Substitutions in a nanobody designed against a DUF503 domain-containing protein

The target was a DUF503 domain-containing protein from Chloroflexota.

Target sequence: MIVSVCKLFLILPSRSLKDKRRIVRSLTEKAASRFRISVSEVDSNDVPAAAVIGMSSVSSESRHANSIIDRAIEFIQAERPDIEMMDVERETLTGF

Starting nanobody, numbered sequentially along the chain: QVQLVESGGGLVQPGGSLRLSCAASGFTLSRNHMSWVRQAPGEGFEWVSSINRNGNTHDGDSAKGRFTTSRDDAKNTLYLQMSNLQPEDTGVYYCATLIRDPDGEPSISWGQGTQVTVSS

Modelled complex:
């Protein structure tokens, strides 16, 4: 069993924690629905302009699991071009 | 020990130009994704432009065709060349990056900002 995981480090166009929550919820729900993967805010903080989104994909093949995560990242960038993606941390987990 | 210092802001007339600088210390600027963001009073942060580790730039809608992000690796300094400035470009401009502390924990680092005011 292969699990592809990532963290996306984002700067958001938000003024408040309520505004951040709305933006993050919209992104995570759309990505999870589109790609049938687990997507959630992780490493929560009280900074309105900054969020971390975690994603995971499960497959029998590394290329497939990683490809789904790649497409999810591209979808997020296309869906919200006003969000800055500062960094992407990735890992492929094997041996399950 | 990581520090970012923005400078070069000021008062300009509509249609004018400015070049902002972001001097980095405590890390190598060219090994990090660097971003310019701005904030007008009472508004959220707005992403302006960024440059990745490979030197490729990406511009937000507000910057397209008017602003150019660049860096000088020898001076460890990021630049934002702004042209055709308009009143809606008024705000505090920050440079930002993701920095890892010695424990490996990532955080977003930014400076105090530099004020840009576009007014006739």
């Amino acid at each position: 069993m292969i699990v592809s995981v990532c963290k996306l480090f984002l700067i958001l166009p938000s003024r408040s924690l309520k505004d951040k929550r709305r933006i993050v919820r919209s992104l995570t729900e759309k990505a999870a629905s589109r790609f049938r993967i687990s997507v959630s805010e992780v490493d929560s903080n009280d900074v309105p302009a900054a969020a971390v989104i975690g994603m995971s994909s499960v497959s029998s093949e590394s290329r497939h699991a990683n490809s789904i995560i790649d497409r999810a990242i591209e979808f997020i960038q296309a869906e919200r071009p006003d969000i800055e993606m500062m960094d992407v941390e990735r890992e492929t987990l094997t041996g399950f | 020990q990581v520090q970012l210092v923005e400078s070069g802001g000021g008062l300009v007339q509509p249609g004018g130009s400015l070049r902002l600088s972001c001097a980095a210390s405590g890390f190598t600027l060219s090994r990090n994704h660097m971003s310019w963001v701005r904030q007008a009073p009472g508004e959220g942060f707005e992403w302006v432009s960024s440059i990745n580790r490979n030197g490729n730039t990406h511009d937000g809608d507000s910057a397209k065709g008017r602003f150019t992000t660049s860096r000088d690796d020898a001076k460890n300094t990021l630049y934002l060349q702004m042209s055709n400035l308009q009143p809606e470009d008024t705000g505090v401009y920050y440079c930002a990056t993701l920095i890892r502390d010695p424990d490996g924990e990532p955080s977003i680092s930014w400076g105090q900002g530099t004020q840009v005011t576009v007014s006739s």

Nothing was measured experimentally; all structures and effects on binding were computed predictions.

(1) R53K/L98F seemed not to matter for predicted binding. In the binder's CDR2, K53 kept the salt bridge that arginine had made with target D87. In CDR3, L98 had rested against target F9, and the larger phenylalanine also reached A50, V52 and M86. The wider contact brought no net benefit, perhaps because others were lost, including a backbone hydrogen bond from binder G42 to target R15. The starting design was retained.

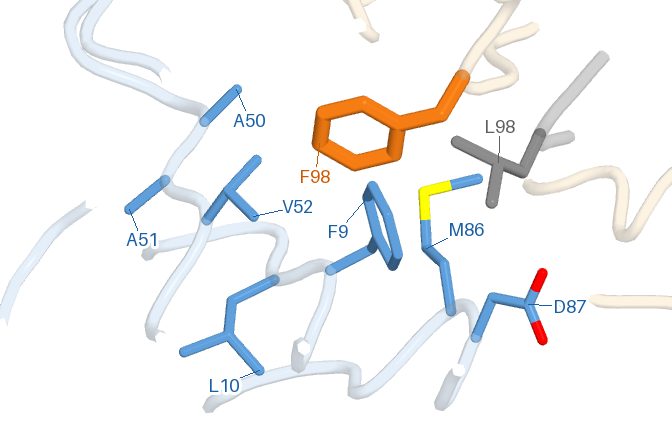
L98F, with the old side chain in gray, the new one in orange and target residues, including F9, A50, V52 and M86, in blue. These views use one predicted model apiece and draw its polar contacts as dashes; the description keeps to bonds found in a majority of the models.

(2) The R100Y variant was predicted to bind far less avidly than the starting design. R100, in CDR3, had formed a salt bridge with target E89, whereas the variant could not be placed reliably on the target. Tyrosine has no positive charge to offer a carboxylate, which probably accounted for the decline. Arginine was kept.

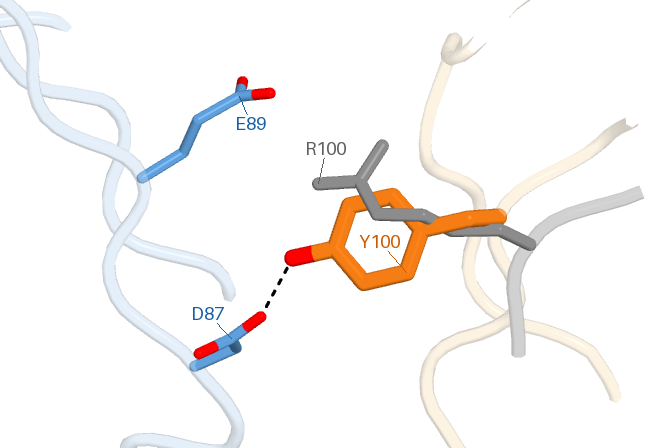
R100Y beside target D87 and E89.

(3) For L98I/P106G, both in CDR3, modelled binding improved. The branched I98 lay against target M86 and D87 as well as F9, while glycine gave up most of the proline's contact with F9. Elsewhere, binder F45 gained a main-chain hydrogen bond with target S14, and binder I108 reached target M86. A more flexible loop may have settled better, although neither substitution was tested alone. This became the best design so far.

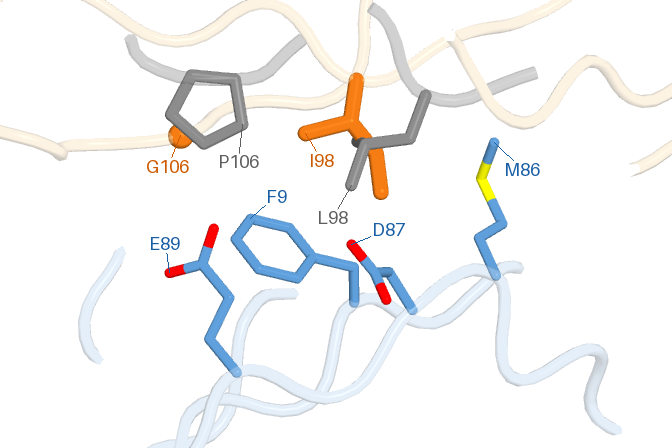
L98I/P106G with target F9, M86, D87 and E89.

(4) With H33F, the binder ranked far below the best design so far in predicted binding. H33, in CDR1, had hydrogen-bonded to target E84 and to the backbone of M86, against which it also packed. Phenylalanine keeps a ring but can form neither bond, a likely reason why no dependable binding mode emerged. The substitution was dropped.

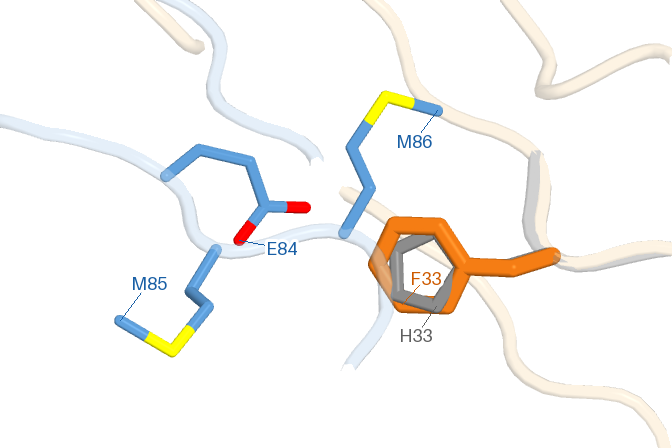
H33F laid onto the earlier design's pose, with target E84, M85 and M86.

(5) E105F/I108N seemed to hurt predicted binding severely and was discarded. In CDR3, E105 had paired with target K7, and I108 had sat among target F9, L10, A50 and M86. The variant's position on the target was uncertain. Placing a polar amide in that hydrophobic patch was plausibly costly, but its effect could not be separated from that of E105F.

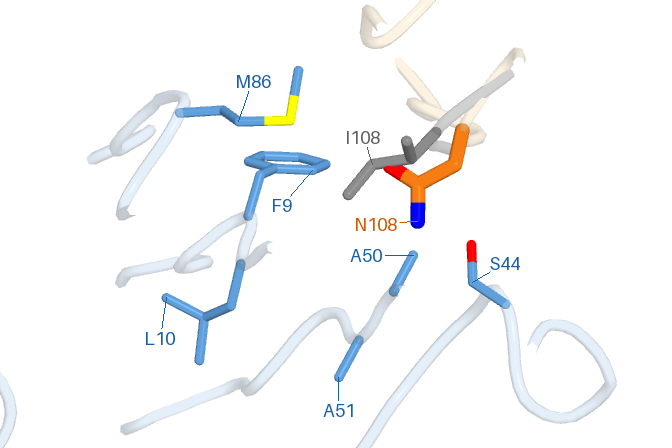
I108N among target residues including F9, L10, A50 and M86.

(6) The R53F/A96R variant was expected to bind much more weakly than the best design so far and was set aside. Binder R53 had only grazed target D87 in that design, and A96, at the base of CDR3, had lain at the edge of target I11 and M86. No convincing complex was obtained. A long, charged arginine may have fitted poorly beside those nonpolar residues, though phenylalanine at 53 could also have contributed.

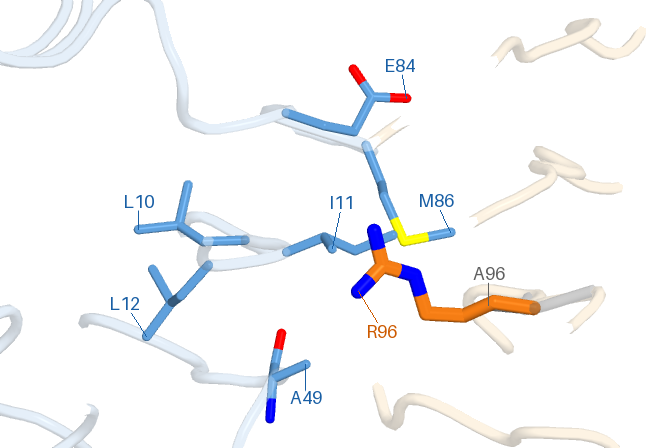
A96R laid onto the earlier design's pose, near target residues including I11, E84 and M86.

(7) For S35V/R100N, computed binding worsened sharply, and neither substitution was kept. S35, in CDR1, had donated a hydrogen bond to target E84, and binder R100 had bridged to both target D87 and E89. Valine lacks the hydroxyl and asparagine the charge, so either change could have explained why the variant found no well-defined place on this acidic surface.

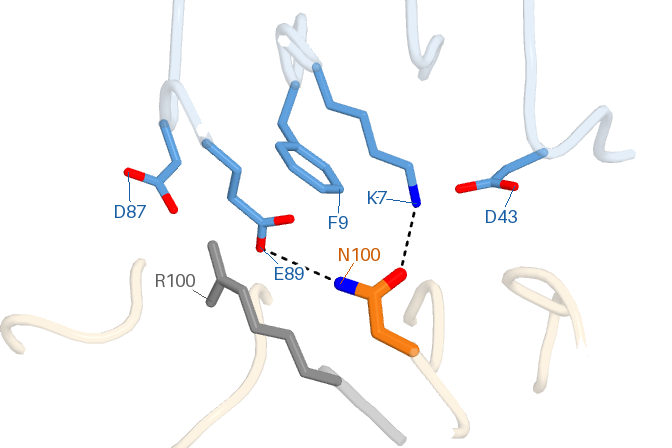
R100N with target residues including D87 and E89.

(8) With I98L, the binder ranked alongside the best design so far in predicted affinity. The restored leucine still touched target F9 and D87 but not M86. Binder H33 lost its hydrogen bond to the target backbone, while H33 and S35 gained packing against target E84. These shifts apparently balanced, and I98 stayed.

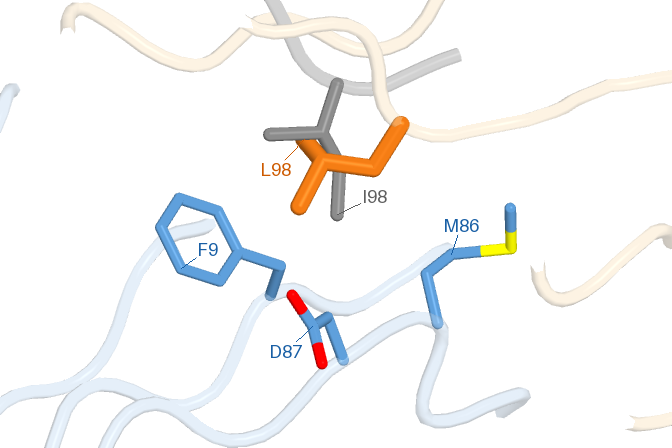
I98L against target F9, M86 and D87.

(9) I98V seemed to help predicted binding. Although smaller by a methylene group, valine preserved the contacts with target F9, M86 and D87. Binder S35 now packed against target E84 and binder R100 against target E89, while H33 lost its bond to the target backbone. Leucine had produced similar shifts without benefit, so the contacts did not fully explain the gain; a compact, branched side chain may simply have fitted better. V98 was carried forward with G106.

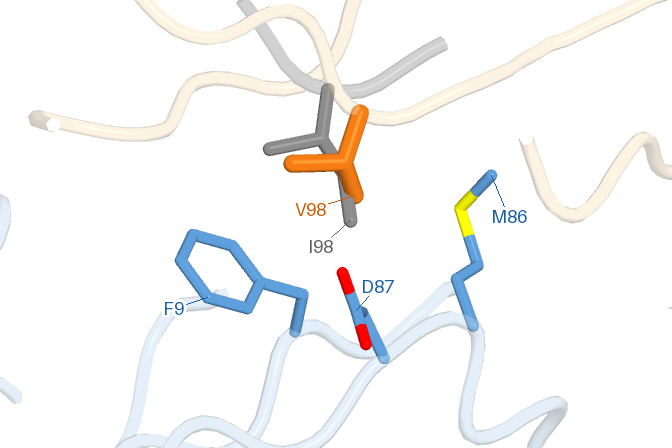
I98V against target F9, M86 and D87.

(10) The V98F variant was predicted to bind far less avidly than the best design so far and was rejected. Valine's fit against target F9, M86 and D87 gave way to a complex too uncertain to interpret. Bulk alone was an incomplete explanation, since F98 had been tolerated in the first design, alongside K53 and P106. The ring's cost may have depended on the surrounding loop, and it was now being compared with the more favorable valine.

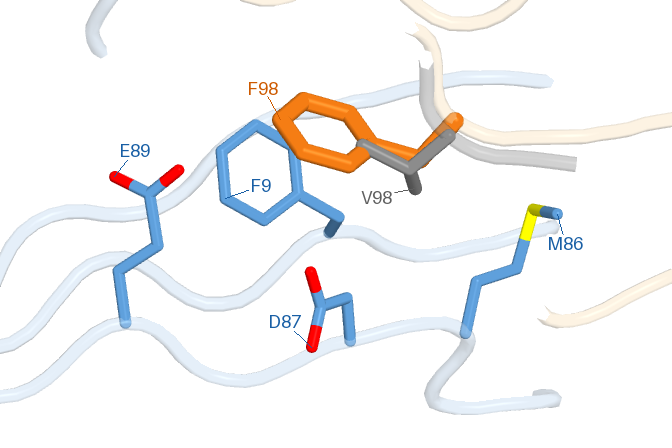
V98F with target F9, M86, D87 and E89.

(11) For S50Y/R100M, modelled binding worsened. In CDR2, S50 had hydrogen-bonded to target E84, whereas tyrosine merely leaned against it. Binder M100 likewise stayed in contact with target E89 but could not reproduce arginine's salt bridges to D87 and E89. Packing appeared to be a poor replacement for polar pairing with these carboxylates, and the pair was not adopted.

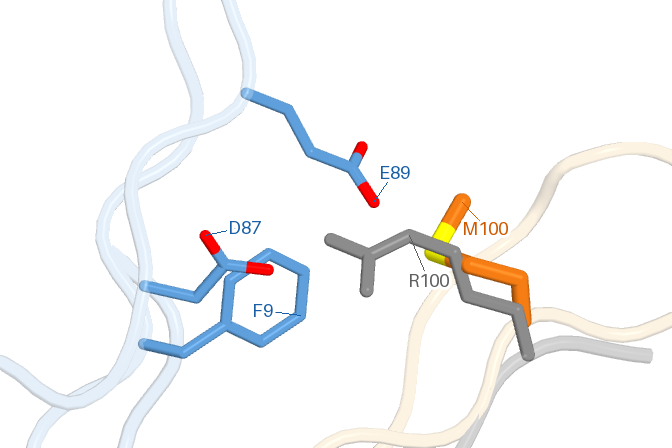
R100M near target F9, D87 and E89.

(12) With T97A/I108L, the binder ranked below the best design so far in predicted binding. CDR3 position 97 made only marginal contact with target M86 as either residue. At 108, leucine kept isoleucine's contact with target A50 but lost that with M86, and binder S35 no longer packed against target E84. Side-chain shape at 108 may have mattered, or T97 may have supported the loop. Both original residues were retained.

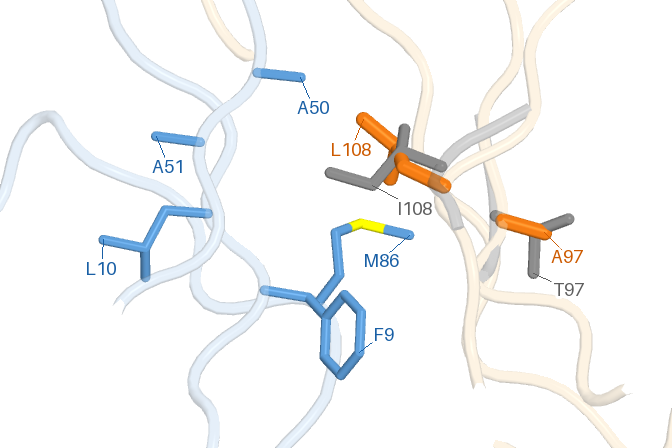
T97A/I108L with target residues including F9, A50 and M86.

(13) S35N/I108M seemed to damage predicted binding greatly and was abandoned. Binder M108 extended its contacts to target F9 and L10, but N35 lay against target I11 and M86 instead of bonding to E84. Binder H33 and S50 also lost their hydrogen bonds to E84. Disruption of this polar cluster probably outweighed any added hydrophobic contact.

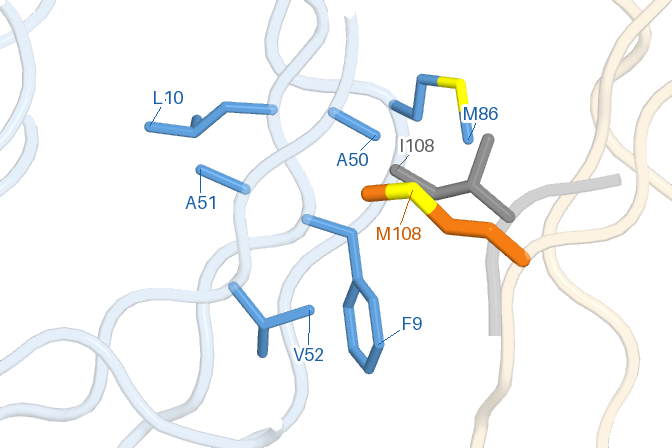
I108M among target residues including F9, L10, A50 and M86.

(14) The R100N/G106Y variant was expected to bind much less tightly than the best design so far. Tyrosine at binder position 106 lay against target F9 and E89, which glycine had only brushed. N100, however, made no persistent contact, and the salt bridges to target D87 and E89 were gone. The decline was consistent with the earlier replacements of R100, and neither substitution was kept.

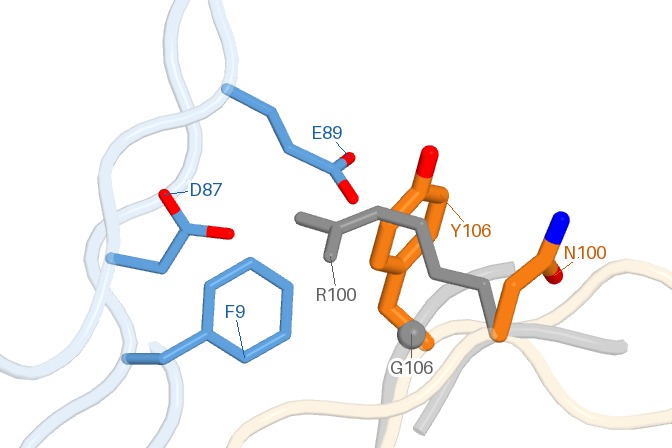
R100N/G106Y with target F9, D87 and E89.

(15) For G106V/S107H, computed binding declined, and the best design so far stood. In CDR3, V106 added packing against target F9 and E89, while H107 lost serine's faint contact with F9. Binder R100 ceased to pack against target E89, suggesting that a side chain at 106 may have competed with the arginine for space.

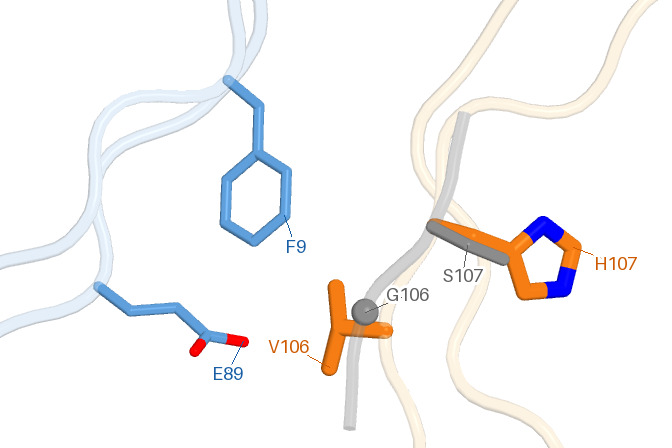
G106V/S107H beside target F9 and E89.

(16) With H58R/E105K, the binder ranked above the best design so far in predicted binding, and both substitutions were kept. H58, in CDR2, had made no lasting contact, whereas the longer arginine formed a salt bridge with target E84. In CDR3, K105 gave up glutamate's salt bridge to target K7 and only skimmed target D43. Both changes made the binder more positive opposite an acidic surface, which may have helped, but their contributions were not separated.

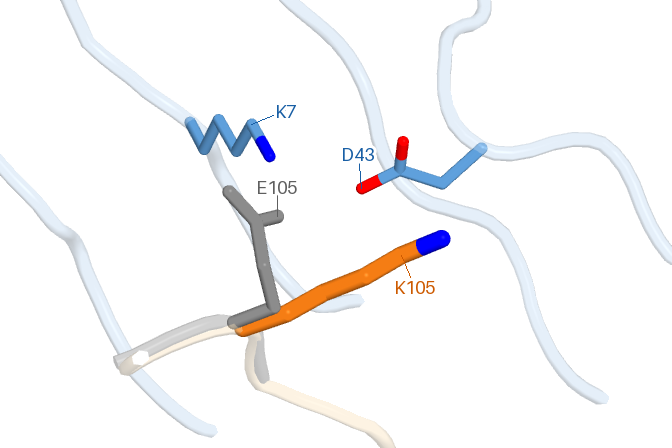
E105K with target K7 and D43.

The best design overall carried H58R/L98V/E105K/P106G. It was predicted to bind far better than the starting nanobody, although its interface was modelled with only moderate confidence.

Final sequence: QVQLVESGGGLVQPGGSLRLSCAASGFTLSRNHMSWVRQAPGEGFEWVSSINRNGNTRDGDSAKGRFTTSRDDAKNTLYLQMSNLQPEDTGVYYCATVIRDPDGKGSISWGQGTQVTVSS

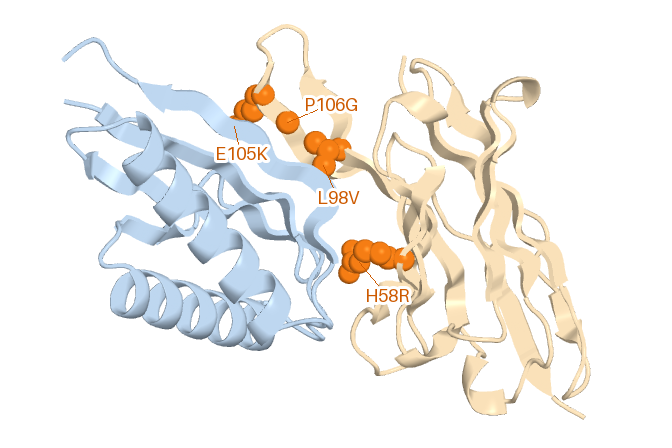
The whole final complex, with the target in pale blue, the binder in pale orange and side chains that differ from the start as orange spheres.

The predictions favored a binder that met the target's acidic strand, at E84, D87 and E89, with hydrogen-bond donors and positive charge. Binder H33 and the small hydroxyl residues S35 and S50 bonded to target E84, with R58 adding a salt bridge. Binder R53 paired with target D87, and lysine appeared acceptable there. Binder R100 engaged both D87 and E89, and every design that replaced it fared worse. The salt bridge from binder position 105 to target K7, by contrast, appeared dispensable.

Against the target's hydrophobic patch around F9, I11, A50 and M86, the predictions favored a compact valine at binder position 98 and isoleucine at 108, with glycine nearby at 106. Framework residues V37, F45, W47 and W110 added packing but were never varied. The changes to avoid, several seen only in pairs, were removing the charge at 100, replacing the donors around target E84, introducing polar or charged residues at 96 or 108, and enlarging V98 or G106. Extra packing did not rescue predicted binding in any design that broke up the polar interactions with the acidic strand.